Designing a minibinder against archaeal endoribonuclease Nob1

Nob1 target sequence: MVSKILDATAFYAGIPFVSNDSFMTTSIVYEEIQHIKAKQGALEMLQQTNRLQIRDPSEKNIDIVKDASIKTGDNATISKQDMSIIALALENDCELITDDFAVTNVAKQLKIKTTPLMTQGIKTVGKWISYCSTCGKEFPKEKECPICGNKLNRKLIKKSI

Starting binder, 89 residues: GEEREKEIDAILDKMEEKISRIFTISDYLVDQGIKEKVDELAKESFVLFLQYQKDKFIEELSKYDHPDAKDAIKSVNEVFNDLMRRIRQ

The starting binder meets Nob1 with three helices. Helices 1 and 3 lie against target strands bearing W128, L156 and the basic K127, R154 and K158, while helix 2 sits near target Y12 and K39. All structures and outcomes here are a model's predictions, plausible but untested.

The first mutant combines D9E and I19V in helix 1, where D9 forms a salt bridge with target R154 and I19 touches target L156. Predicted binding is reduced. Both contacts survive, but salt bridges from binder E16 and D68 disappear, so even conservative substitutions may disturb the fit along the strands.

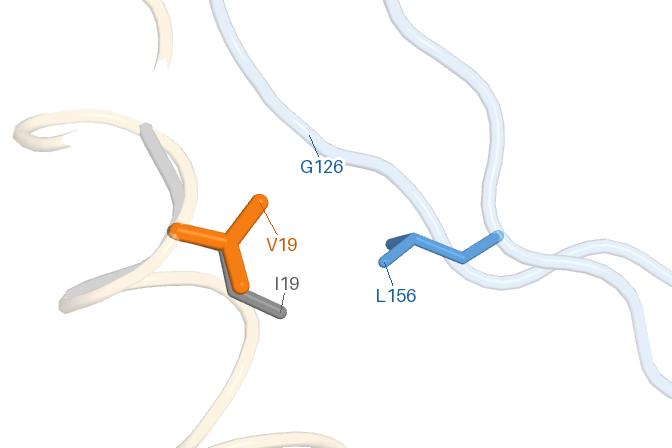
I19V near target G126 and L156, with the old binder overlaid on the new pose, the old side chain gray, the new one orange and target residues blue. These views use one predicted model apiece and draw its polar contacts as dashes; a bond that most other predictions lack is treated as absent in the text.

T24D and I25V also alter helix 1. T24 rests against target I122 and K123 and hydrogen-bonds to the backbone of K123 and T124, while I25 touches target M118. The calculation strongly disfavors the pair. No reliable pose emerges; a charge pressed against the target backbone could be costly, but valine may share the blame.

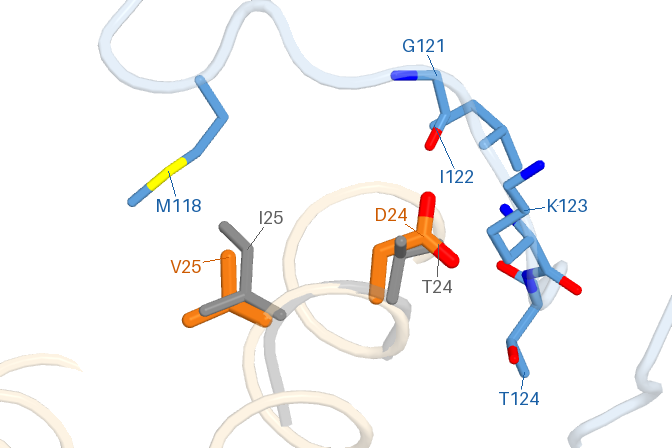
T24D and I25V overlaid on the earlier pose, near target M118, I122, K123 and T124.

D9N neutralizes the partner of target R154, and S20N enlarges a serine that touches target I122 and V125 and bonds to the G126 backbone. This mutant underperforms in silico. The model cannot place it with confidence, so lost charge pairing and crowding are only possible explanations.

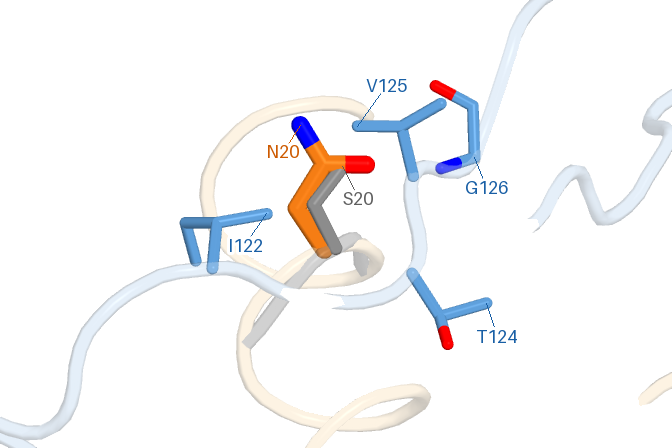
S20N overlaid on the earlier pose, near target I122, V125 and G126.

Next come E16R and I19T. Binder E16 pairs with target K127 and bonds to the W128 backbone, while I19 contacts target L156. Predicted binding drops, again without a dependable pose. Arginine may repel the lysine, and threonine offers the leucine less nonpolar surface.

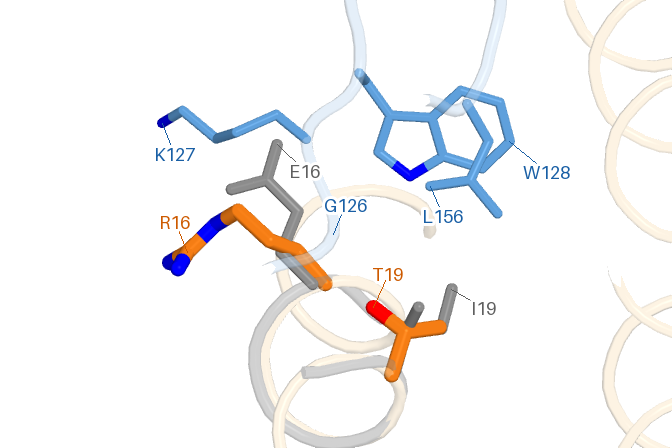
E16R and I19T overlaid on the earlier pose, near target K127, W128 and L156.

V76L lengthens a helix 3 side chain that touches target W128. The calculation favors it, and it becomes the current lead. Leucine keeps that contact and probably fills the space beside the ring better. Elsewhere, binder T24 gains target M118, and binder S45 trades its bond to the target Y12 backbone for contact with F17.

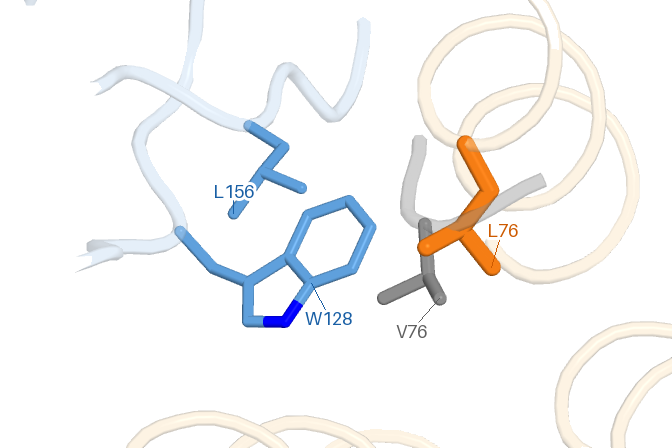
V76L beside target W128 and L156.

On this background, A72G removes a helix 3 methyl group that also meets target W128. Predicted binding is essentially unchanged, and alanine stays. Glycine only grazes target W128 and R154, but new contacts, including binder S75 against W128, may compensate.

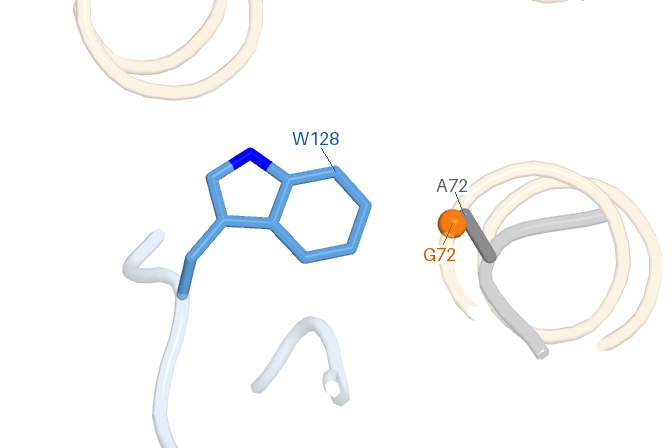
A72G beside target W128.

D9N returns, now with S45A in helix 2. In the current lead, D9 pairs with target R154 and S45 touches target F17 and K39. The combination is disfavored by the calculation. N9 keeps a hydrogen bond to R154 but loses the salt bridge, and A45 merely brushes target I36. Either loss could be responsible.

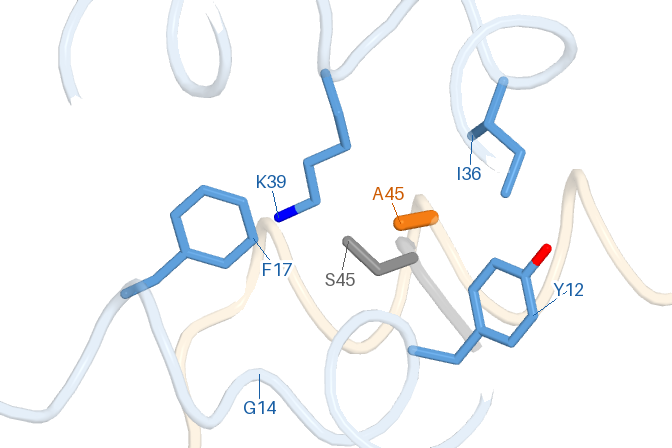
S45A with target F17, I36 and K39.

F46W in helix 2 is paired with D71T in helix 3. F46 touches target A13, while D71 hydrogen-bonds to target N153 and the R154 backbone. The mutant performs about the same in silico and is not kept. W46 reaches target T9 and Y12, and T71 retains the backbone bond but not the bond to N153, so gains and losses may cancel.

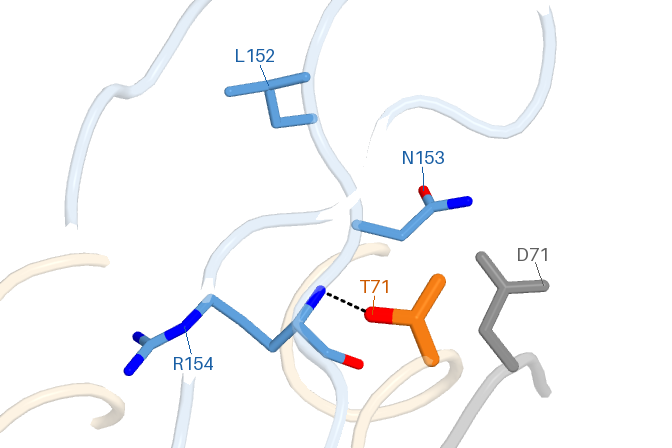
D71T beside target L152, N153 and R154.

L12M and F49I exchange hydrophobic residues in helices 1 and 2, which contact target W128 and Y12 respectively. Predicted binding holds roughly level, and the current lead stands. M12 preserves the packing and backbone hydrogen bond with W128 and adds target R154, while I49 meets target F17 and K39. Both sites seem to tolerate another nonpolar shape here.

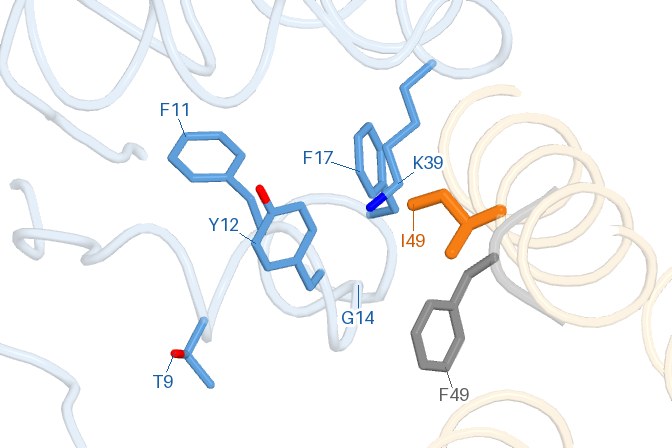
F49I among target Y12, F17 and K39.

S45E puts an acid in place of the serine touching target F17 and K39. The result is reduced predicted binding. Glutamate makes no salt bridge with that lysine and only skims target Y12, suggesting that a long, charged side chain fits poorly here.

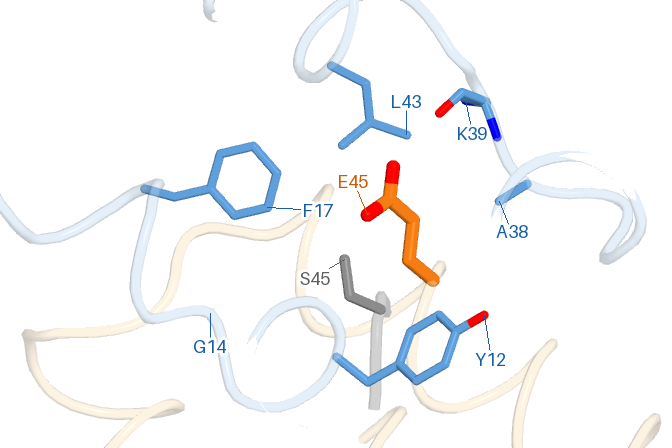
S45E with target Y12, F17 and K39.

I25L changes the helix 1 residue against target M118, and L83D replaces a helix 3 leucine that hardly reaches target K158. The pair outperforms the current lead in silico by a wide margin and takes its place. L25 keeps M118 and adds target G14, I15 and V18, while D83 forms a salt bridge with K158. Binder loop residues K37 and D39 also gain backbone hydrogen bonds to target N20. Leucine's different branching and the new charge pair may both help, but neither is tested alone.

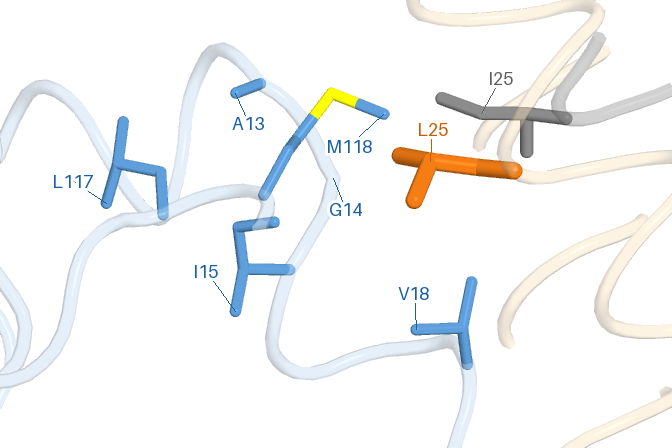
I25L among target G14, I15, V18 and M118.

A72G is now tried on this new background, again removing the methyl against target W128. Predicted binding falls sharply. Glycine makes only glancing contact, as before, but now binder L25, D39 and Y52 lose target I15, N20 and K39 respectively. This arrangement may depend more on alanine's packing or helix stabilization, so tolerance in one background need not transfer to another.

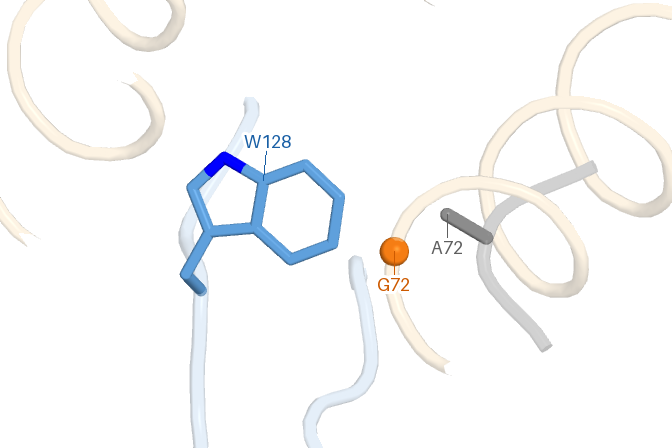
A72G next to target W128.

S45H puts a ring where the binder's serine touches target F17. It is strongly disfavored by the calculation. Histidine contacts target Y12 and F17, but the binder shifts and its L25 leaves target G14, I15 and V18. The added bulk apparently gains local contact at the expense of packing elsewhere.

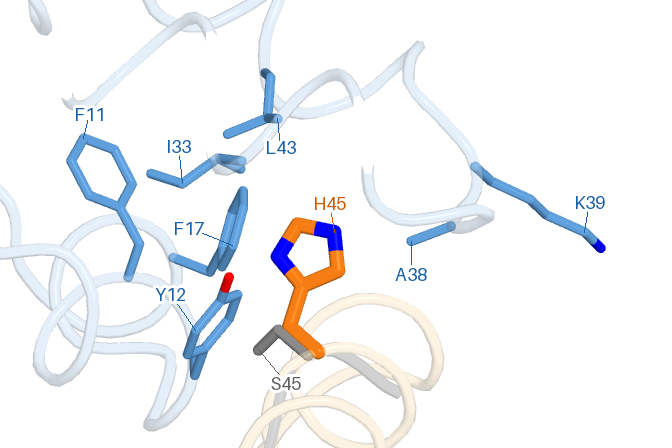
S45H near target Y12, F17 and K39, with the old binder overlaid on the new pose.

L41S and A42I alter the start of helix 2, where L41 lies against target M45, T49 and R51, and binder A42 meets target S19. This mutant underperforms badly in silico. Neither new residue holds a stable contact, and binder L25 loses target G14 and I15. Serine probably gives up useful hydrophobic packing, though the bulkier isoleucine could also interfere.

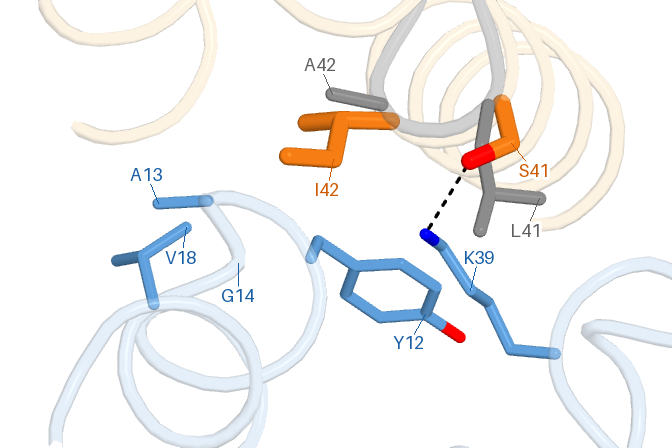
L41S and A42I with target Y12, V18 and K39, the old binder overlaid on the new pose.

E44W replaces a helix 2 glutamate resting against target M45. Predicted binding is greatly reduced. Tryptophan meets target A38 in a shifted pose, binder E16 loses its salt bridge to target K127, and binder L25 loses target G14. The large ring likely cannot fit without moving the binder.

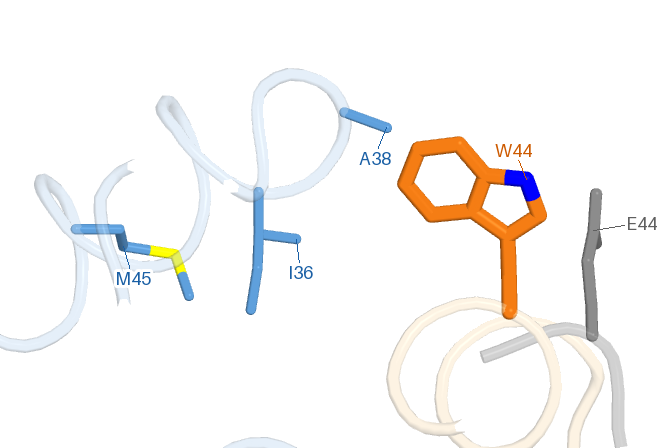
E44W near target I36, A38 and M45.

The best design overall carries I25L, V76L and L83D. It is strongly favored over the start by the calculation, and its interface is predicted with confidence.

Final sequence: GEEREKEIDAILDKMEEKISRIFTLSDYLVDQGIKEKVDELAKESFVLFLQYQKDKFIEELSKYDHPDAKDAIKSLNEVFNDDMRRIRQ

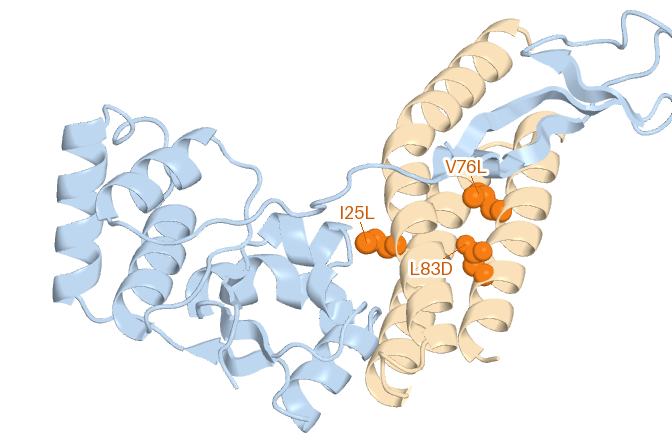
The final complex, with the target pale blue, the binder pale orange and side chains that differ from the start as orange spheres.

Against Nob1, the predictions favor well-fitted nonpolar side chains on two patches. Binder L12, A72 and L76 surround target W128, with I19, F23 and V79 covering nearby target L156. On the other patch, binder L25 spans target V18 and M118, F46 and F49 meet target F17, and L41 reaches target M45.

Around this packing, the predictions favor acids facing basic residues: binder D9 with target R154, E16 with K127, and both D27 and D83 with K158. Small hydroxyl side chains at binder positions 20 and 24 bond to the target backbone, and serine remains preferred at position 45. The calculations argue against bulky rings at binder positions 44 and 45, glutamate at 45 and, in the final background, glycine at 72. Less certainly, because the substitutions come in pairs, they also discourage removing the acids at 9 and 16, shrinking I19 or L41, and placing a charge at 24.